# Antibody mutations against Mu-like prophage protein gp16

The surface this antibody Fv covers on gp16, a Mu-like prophage protein from Bacillota, is mostly helical, with acidic side chains beside a hydrophobic patch. Every structure and binding effect described here is inferred by computation, and none has been observed.

Target sequence: MKISYDQIKKIFALAREAGLDNEVLHELVTAVTGSESIKALTKRQGIRVIDRLNQILGHTTTADRATGKQVWQINKLAEELGWKDNPRRLRGFLENRQGVSHPRYLKFSQASDVIEALKAMKKRMQREAAGSGKTP

Starting antibody: VH: EVQLVESGAEVKKPGSSVKVSCKASGYTIYTTPMHWVRQAPGQGLEWMGGIFPVLDATYYAQKFQGRVTITADESTSTAYMELSSLRSEDTAVYYCARRVNSGNIESGVWGQGTTVTVSS VL: QSALTQPASVSGSLGQSVTISCTGTSSYDIRNGRVSWYQQHPGKAPNLMIYESNRPSGVSNRFSGSKSGNTASLTISGLQAEDEADYYCSSGVNSRLWVFGGGTKLTVL

Predicted complex (target, then binder):
């Protein structure tokens, strides 16, 4: 479970957006994970670093972040899919698709993609429950 | 534009403390380390310590450990350096500064300096 | 005892070139460090002239920086009267340490 290349690229991109130079970024990574090497991180450690960088970006308020409406929609769609009693299901979905653990860490475009994916899943579920197989 | 503006000159007696402020504008102090450097008359530059607010981290040069306290208030965009148990050799100009880094060569900015005179 | 060693003074005539050295010590090695150079006129805050081999905008191309092994060099070509100042090299380790050379007084003859 090593950190992926996509996670590494995202860490550096988010750090640049947050105004952190590489020296400061490595200090942040050490504080979050205990490791001084980004390449030596696990996938979970990479998610924690990405989550921390997104928290920093949310604190500075100029990032292109998911809107409150988008976060609400994601949570609502997850509830409609039956995931309300299994919060790990939405977390796993977000981790696999976007590399973050919570909808509040999504950028606007990422949240839009997640919403469309969840809508498609819901539409398939509704079609199967109806038993019709008719085109949508 | 990025600016650092320090508080005014101070005259202090030995054994007292001084607290110098540094108001930052044109950027957020939350994600950028702020350093304090002093210069005694006719002497070189001497790093005292720094603060990195996002990590809640403060670092001090060994020489000043126990006498210097560096803090920051993000709401007012102001950093502070307090030096206690003042002696005559603490007479110096005190600068706040951002250290230049590999990601942004234009980032190295210094305050105008605060003269602190320690005399009986 | 500065962590970085500089000559106390150097001099040069108008129009000539000078080089100011900055050597790491046993307490601070600069072989793998990044070195900056600051110019300071009397009564003024230091001003960044060079970061590694790069100049900030507004700094004359007469100023150049280089490093070989444990020694960094600031070279000033075409010396002008305004170049007369104190010059400091510096280096640091992340946000946790910032060190300076003892400074070099440049006199323009």
């Amino acid at each position: 479970m090593k950190i992926s290349y996509d996670q590494i690229k995202k860490i550096f991109a988010l750090a640049r957006e947050a105004g952190l130079d590489n020296e400061v970024l490595h200090e942040l990574v050490t504080a979050v994970t205990g490791s001084e090497s980004i390449k030596a991180l696990t996938k979970r450690q990479g998610i924690r670093v990405i989550d921390r960088l997104n928290q920093i970006l949310g604190h500075t308020t100029t990032a292109d972040r998911a809107t409150g409406k988008q976060v609400w929609q994601i949570n609502k769609l997850a509830e409609e899919l039956g995931w309300k009693d299994n919060p790990r299901r939405l977390r796993g979905f977000l981790e696999n698709r976007q590399g973050v653990s919570h909808p509040r860490y999504l950028k606007f475009s990422q949240a839009s993609d997640v919403i469309e994916a969840l809508k498609a899943m819901k539409k398939r579920m509704q079609r199967e429950a109806a038993g019709s197989g008719k085109t949508p | 534009e990025v600016q650092l503006v320090e508080s005014g000159a101070e005259v202090k007696k030995p054994g007292s403390s001084v607290k110098v402020s540094c108001k930052a504008s044109g950027y957020t102090i939350y994600t950028t380390p702020m350093h304090w450097v002093r210069q005694a008359p006719g002497q070189g530059l001497e790093w005292m310590g720094g603060i990195f607010p996002v990590l809640d981290a403060t670092y001090y040069a060994q020489k000043f450990q126990g006498r210097v306290t560096i803090t920051a208030d993000e709401s007012t965009s102001t950093a502070y350096m307090e030096l206690s148990s003042l002696r005559s050799e603490d007479t110096a100009v005190y600068y706040c500064a951002r250290r230049v880094n590999s990601g942004n060569i234009e980032s190295g900015v210094w305050g105008q300096g605060t003269t602190v005179t320690v005399s009986s | 005892q500065s962590a970085l060693t500089q000559p106390a003074s150097v001099s040069g005539s108008l129009g000539q070139s000078v080089t100011i050295s900055c050597t790491g010590t046993s307490s601070y090695d600069i072989r793998n460090g990044r070195v900056s150079w600051y110019q300071q006129h009397p009564g003024k805050a230091p001003n960044l002239m060079i970061y590694e081999s790069n100049r900030p905008s507004g700094v004359s191309n007469r100023f150049s920086g280089s490093k070989s092994g444990n020694t960094a060099s600031l070279t000033i070509s075409g010396l002008q009267a305004e170049d007369e100042a104190d010059y400091y090299c510096s280096s640091g380790v992340n946000s946790r340490l910032w060190v300076f050379g003892g400074g070099t007084k440049l006199t323009v003859l």

Numbering is sequential along each chain. Antibody residues are marked VH or VL, and unmarked residues belong to the target. Each trial mutates the parent, the best design so far.

## VH Y30L and VL R34F

VH Tyr30 in CDR-H1 rests against His59, while VL Arg34 in CDR-L1 grazes Glu23. What happens with leucine and phenylalanine in their places?

Predicted affinity falls, and the parent stays. No reliable pose emerges, so contacts cannot show which mutation is responsible.

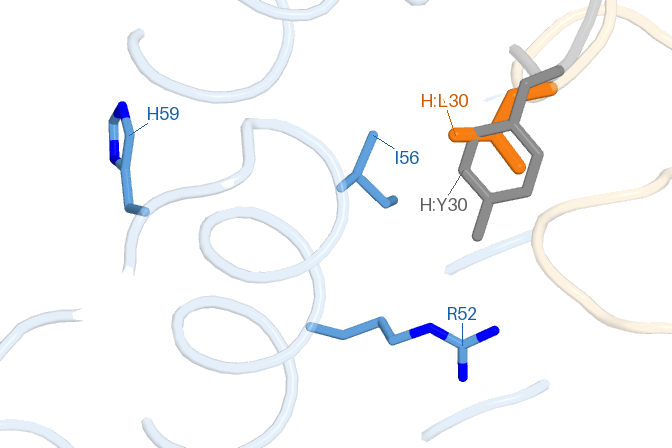
VH Y30L near Arg52, Ile56 and His59, with the old side chain gray, the new one orange and target residues blue. In every panel, a dashed line is a polar contact in that particular model; some don't hold up in repeat predictions, and the text doesn't count them.

## VH Y59N and VL N94K

VH Tyr59 in CDR-H2 hydrogen-bonds to Glu27, and VL Asn94 in CDR-L3 brushes Glu23 and Glu27. How do asparagine and lysine compare?

Predicted binding is about the same, so the parent stands. VH Asn59 has no steady contact and VL Lys94 only skims Glu27, but VL Arg96 gains a salt bridge to Glu27, perhaps offsetting the lost bond.

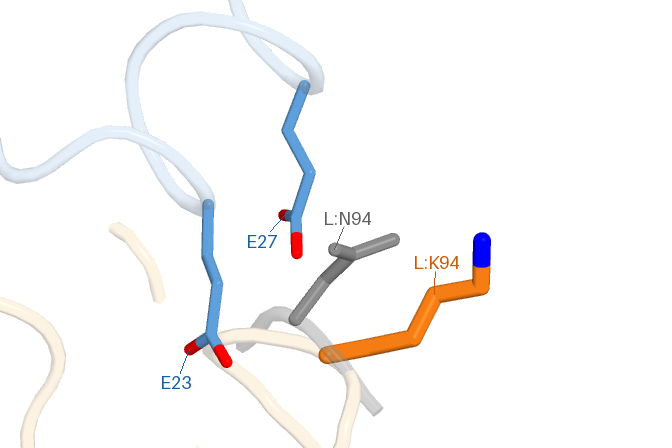
VL N94K near Glu23 and Glu27.

## VH L55W and VH N101Y

VH Leu55 in CDR-H2 nestles against Glu27, Leu28 and Ala31, while VH Asn101 in CDR-H3 touches and hydrogen-bonds to Asp21. What do aromatic rings do here?

The pair is predicted to impair binding and is dropped. Crowding is plausible, although the pose is too uncertain to show it.

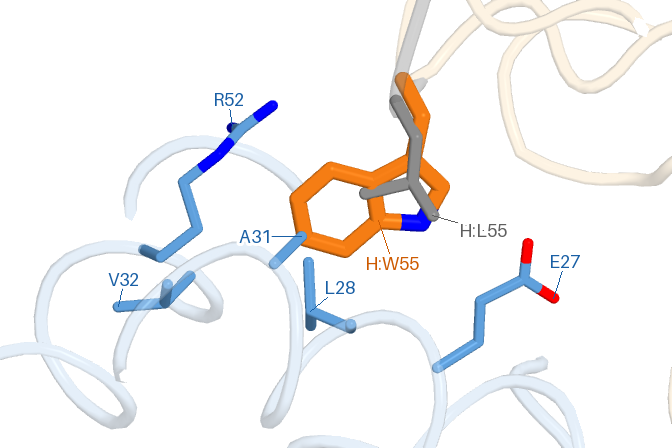
VH L55W, laid onto the parent's pose, near Glu27, Leu28 and Ala31.

## VH R99H and VH S102H

In CDR-H3, VH Arg99 forms a salt bridge with Glu23, and VH Ser102 has no lasting target contact. What if both become histidine?

Predicted affinity hardly moves, and the parent remains. The bridge disappears, as does the packing of VH Pro33 on Val24 and VH Asn101 on Asp21, while VH His102 just reaches Glu23. The contacts do not explain why these losses cost so little.

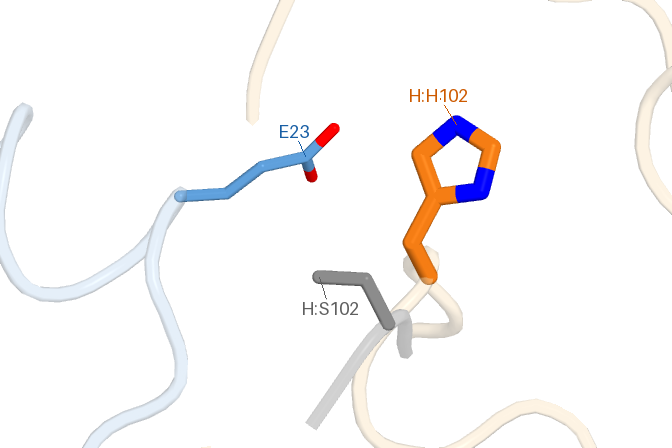
VH S102H near Glu23.

## VH R99D and VL S95Y

Suppose VH Arg99, paired with Glu23, becomes aspartate, and VL Ser95, which hydrogen-bonds to Glu27 from CDR-L3, becomes tyrosine. What follows?

This variant is predicted to bind more weakly and is set aside. Its placement is uncertain. Aspartate may repel Glu23, or tyrosine may be too bulky.

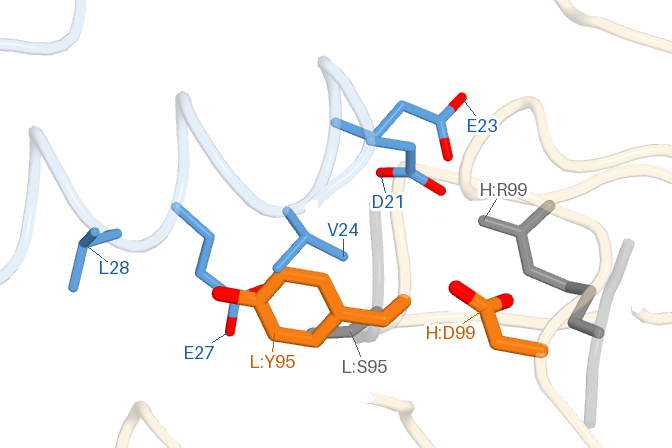
VL S95Y and VH R99D, laid onto the parent's pose, near Glu23, Val24 and Glu27.

## VH G103D and VL S95V

VH Gly103 in CDR-H3 scarcely meets Asp21, and VL Ser95 hydrogen-bonds to Glu27. How do aspartate and valine fare?

Together they are predicted to improve binding, giving a new parent. VH Asp103 lies against Asp21 and Asn22 and hydrogen-bonds to the Asn22 backbone. VL Val95 packs against Glu23 and Glu27, and VL Arg96 gains a salt bridge to Glu27. Even acidic side chains offer nonpolar carbons, so closer packing may help, but neither mutation can be credited alone.

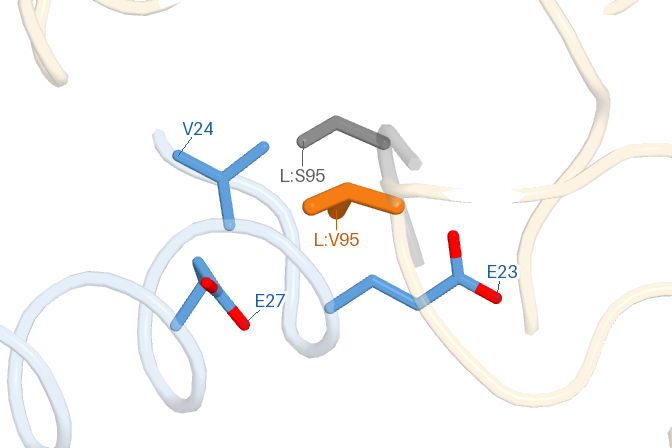
VL S95V near Glu23, Val24 and Glu27.

## VH Y30N

What if VH Tyr30, lying against His59, becomes asparagine with nothing else changed?

Predicted affinity falls sharply, and the tyrosine stays. No dependable pose is found. A small amide probably cannot replace the ring's broad packing surface.

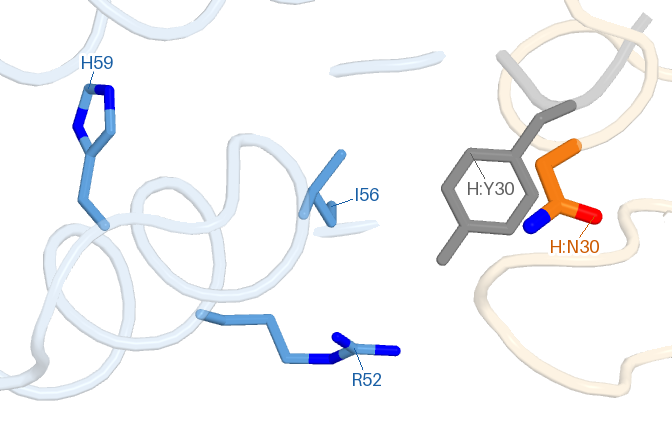
VH Y30N near Arg52, Ile56 and His59.

## VH N101R and VL R96Y

VH Asn101 touches and hydrogen-bonds to Asp21, and VL Arg96 in CDR-L3 forms a salt bridge with Glu27. What comes of adding one arginine and removing another?

Binding is predicted to be weaker, so neither mutation is kept. VH Arg101 meets Asp21 without the hydrogen bond, while VL Tyr96 packs against Glu27 and hydrogen-bonds to it. Trading a charge pair for a neutral contact may contribute to the loss.

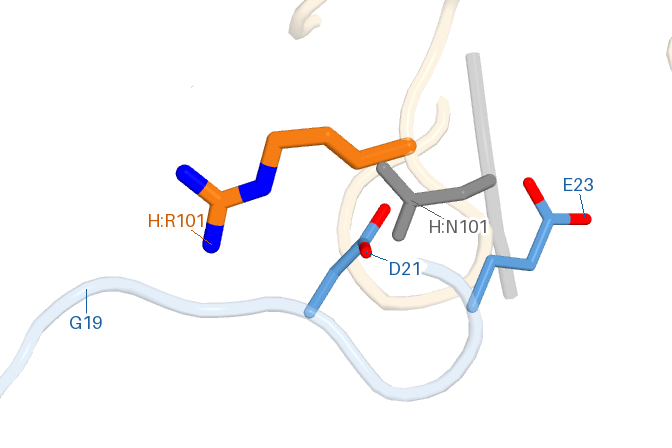
VH N101R near Gly19, Asp21 and Glu23.

## VH V54Y and VL V95Y

VH Val54 in CDR-H2 sits against Leu20 and Ile56, its backbone hydrogen-bonded to Arg52. VL Val95 contacts Glu23 and Glu27. How does tyrosine serve at both sites?

The variant is predicted to bind far more weakly and is discarded. It has no trustworthy pose, but the rings may overfill spaces that suit valine.

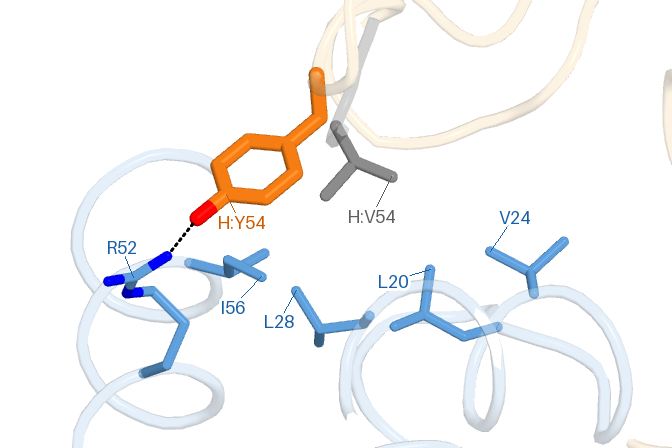
VH V54Y near Leu20, Arg52 and Ile56.

## VH V54L and VH Y59K

Now VH Val54, against Leu20 and Ile56, becomes leucine, and VH Tyr59, only brushing Glu27 in this parent, becomes lysine. Which way does binding go?

Predicted affinity falls steeply, leaving the parent in place. The pose is unresolved. Both larger replacements for VH Val54 have fared badly, suggesting limited room, although each comes with a second mutation.

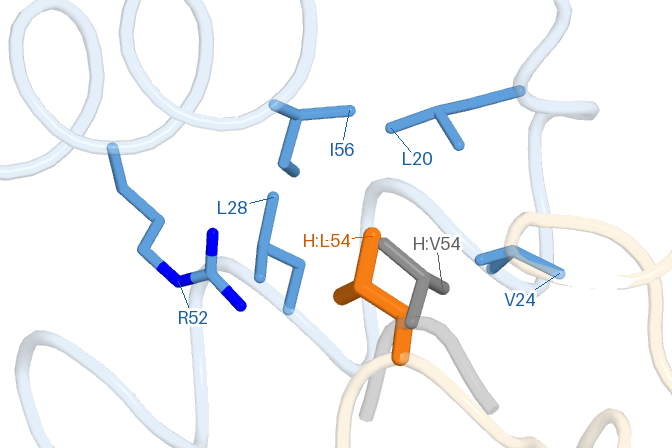
VH V54L, laid onto the parent's pose, near Leu20, Arg52 and Ile56.

## VH Y30R and VH T31N

In CDR-H1, VH Tyr30 leans on His59 and VH Thr31 on Leu20. What do arginine and asparagine bring?

They are predicted to impair binding greatly and are rejected. No credible pose results. Losing the ring could be enough, given the result with VH Y30N.

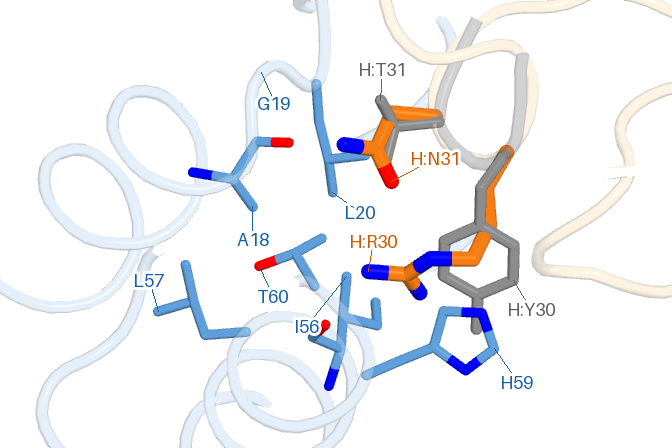
VH T31N and VH Y30R, laid onto the parent's pose, near Leu20, Ile56 and His59.

## VL G92S

VL Gly92 in CDR-L3 makes only glancing contact with Glu23. Does a serine change anything?

Predicted affinity rises, and this becomes the parent. VL Ser92 hydrogen-bonds to Glu23, and VH Leu55 gains contact with Val24. A small hydroxyl suits a nearby carboxylate, which may explain the gain.

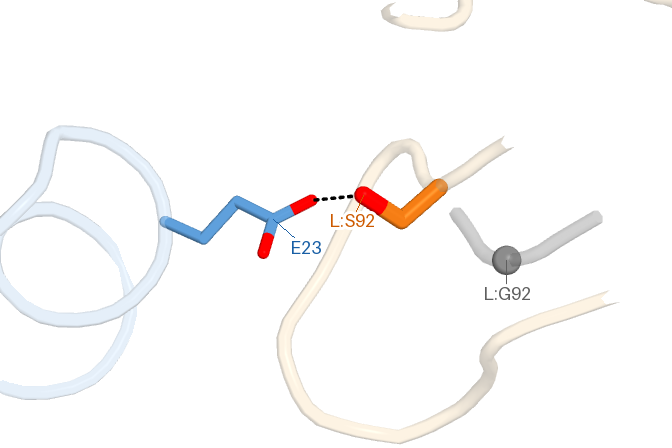
VL G92S near Glu23.

## VH T31N and VL N94S

VH Thr31 now hydrogen-bonds to the Ala18 backbone as well as touching Leu20, and the VL Asn94 backbone bonds to Glu23. What do these polar swaps do?

The design is predicted to bind more weakly, so the parent holds. Both hydrogen bonds survive, but VH Asn31 loses the Leu20 contact, hinting that threonine's methyl group matters.

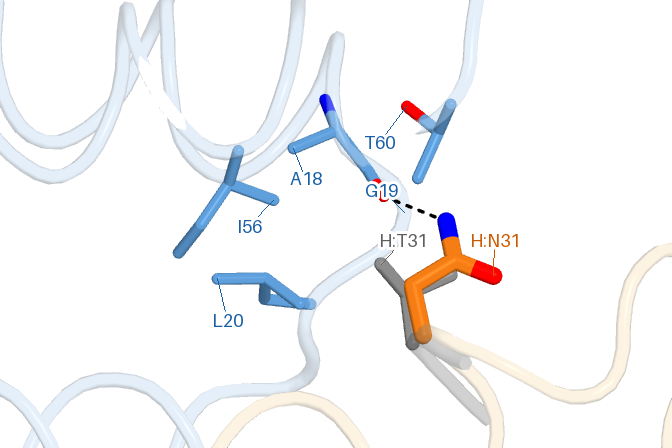
VH T31N near Ala18, Gly19 and Leu20.

## VH Y30W and VL N94S

Here VH Tyr30 spans Ile56, His59 and Thr60, while VL Asn94 has its backbone bond to Glu23. What about tryptophan and serine?

A large fall in predicted affinity rules the pair out. VH Trp30 keeps His59 and Thr60 but loses Ile56, and VL Ser94 loses the hydrogen bond, although VL Arg96 adds packing on Glu27. Ring shape may matter, but the two mutations are not separated.

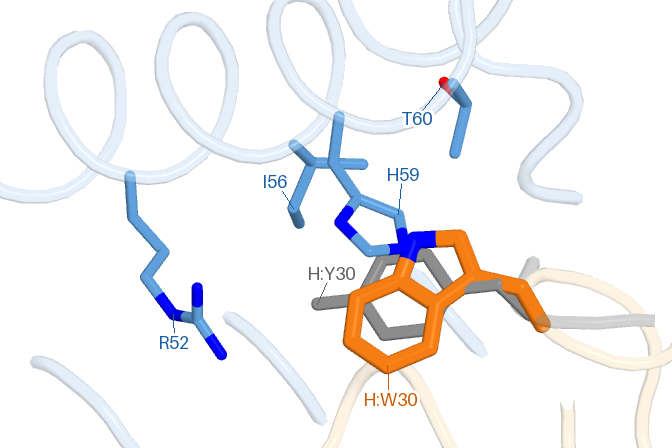
VH Y30W near Ile56, His59 and Thr60.

## VH F52L and VH N101G

VH Phe52 in CDR-H2 presses on Val24, and VH Asn101 on Asp21. What happens when both shrink?

The variant is predicted to bind far more tightly and becomes the parent. VH Leu52 reaches Val24 and Glu27, while VH Gly101 hardly meets Asp21. VH Asp103 gains packing on Asp21 and VL Arg96 on Glu27, but VH Leu55 leaves Val24 and VL Arg34 loses a salt bridge to Glu23. The loops may settle more comfortably, though the contacts alone do not explain so large a gain.

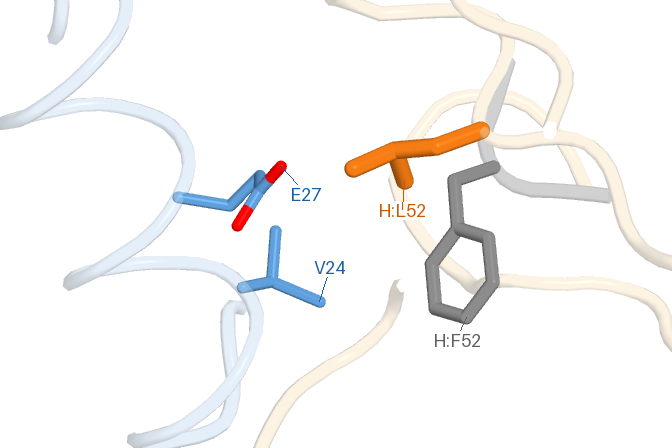
VH F52L near Val24 and Glu27.

## VH D103Y and VL S92P

VH Asp103 touches Asp21 and bonds to the Asn22 backbone, while VL Ser92 now only grazes Glu23. How do tyrosine and proline compare?

Predicted binding is essentially unchanged, and the parent is retained. VH Tyr103 lies across Arg16, Asp21 and Asn22, VL Pro92 has no steady contact, and the VH Ser102 backbone gains a hydrogen bond to Asp21. These additions may balance the lost bond to Asn22.

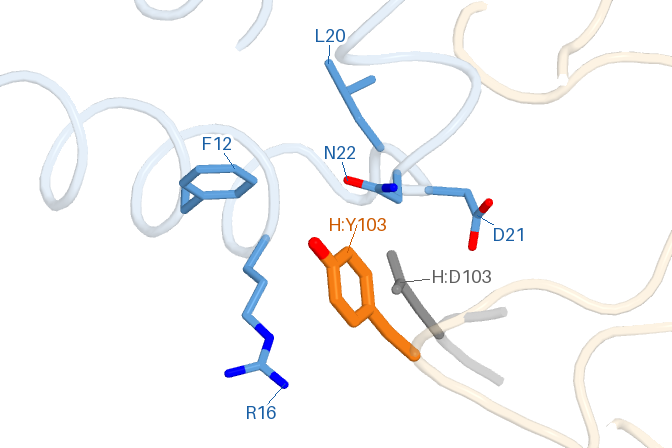
VH D103Y near Arg16, Asp21 and Asn22.

## What gp16 wants from a binder

The best design carries VH F52L, N101G and G103D with VL G92S and S95V. It has a confidently modelled interface and is predicted to bind far more tightly than the start.

Final antibody: VH: EVQLVESGAEVKKPGSSVKVSCKASGYTIYTTPMHWVRQAPGQGLEWMGGILPVLDATYYAQKFQGRVTITADESTSTAYMELSSLRSEDTAVYYCARRVGSDNIESGVWGQGTTVTVSS VL: QSALTQPASVSGSLGQSVTISCTGTSSYDIRNGRVSWYQQHPGKAPNLMIYESNRPSGVSNRFSGSKSGNTASLTISGLQAEDEADYYCSSSVNVRLWVFGGGTKLTVL

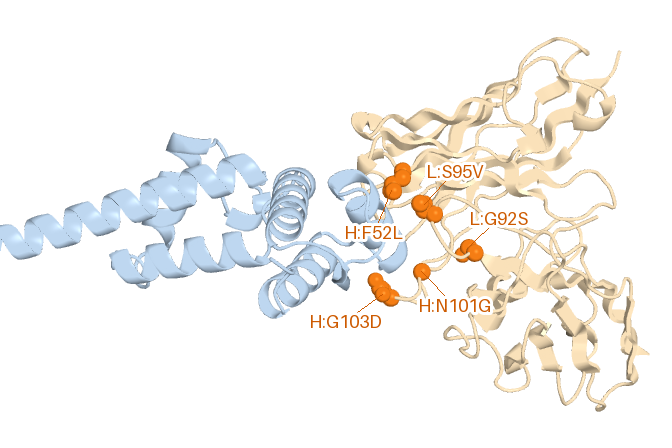
The final complex, with the target pale blue, the antibody pale orange and side chains that differ from the start as orange spheres.

The predictions favor tyrosine at VH position 30, against His59, and compact side chains over the hydrophobic patch: VH Thr31 on Leu20, VH Pro33 and VH Leu52 on Val24, VH Val54 on Ile56, and VH Leu55 on Leu28 and Ala31.

Along the acidic stretch, they favor a mixture of packing and polar contacts. VH Asp103 bonds to the Asn22 backbone with the tiny VH Gly101 nearby, VL Val95 covers Glu23 and Glu27, and VL Arg96 forms salt bridges with Glu27 and Glu36. VL Ser92 is predicted to help when introduced, although its hydrogen bond does not persist. VH positions 59, 99 and 103 tolerate some substitutions.

The predictions argue against replacing VH Tyr30 and, less certainly because the evidence comes from paired mutations, against asparagine at VH position 31, aspartate at VH position 99, and extra bulk at VH positions 54 and 55 or VL position 95.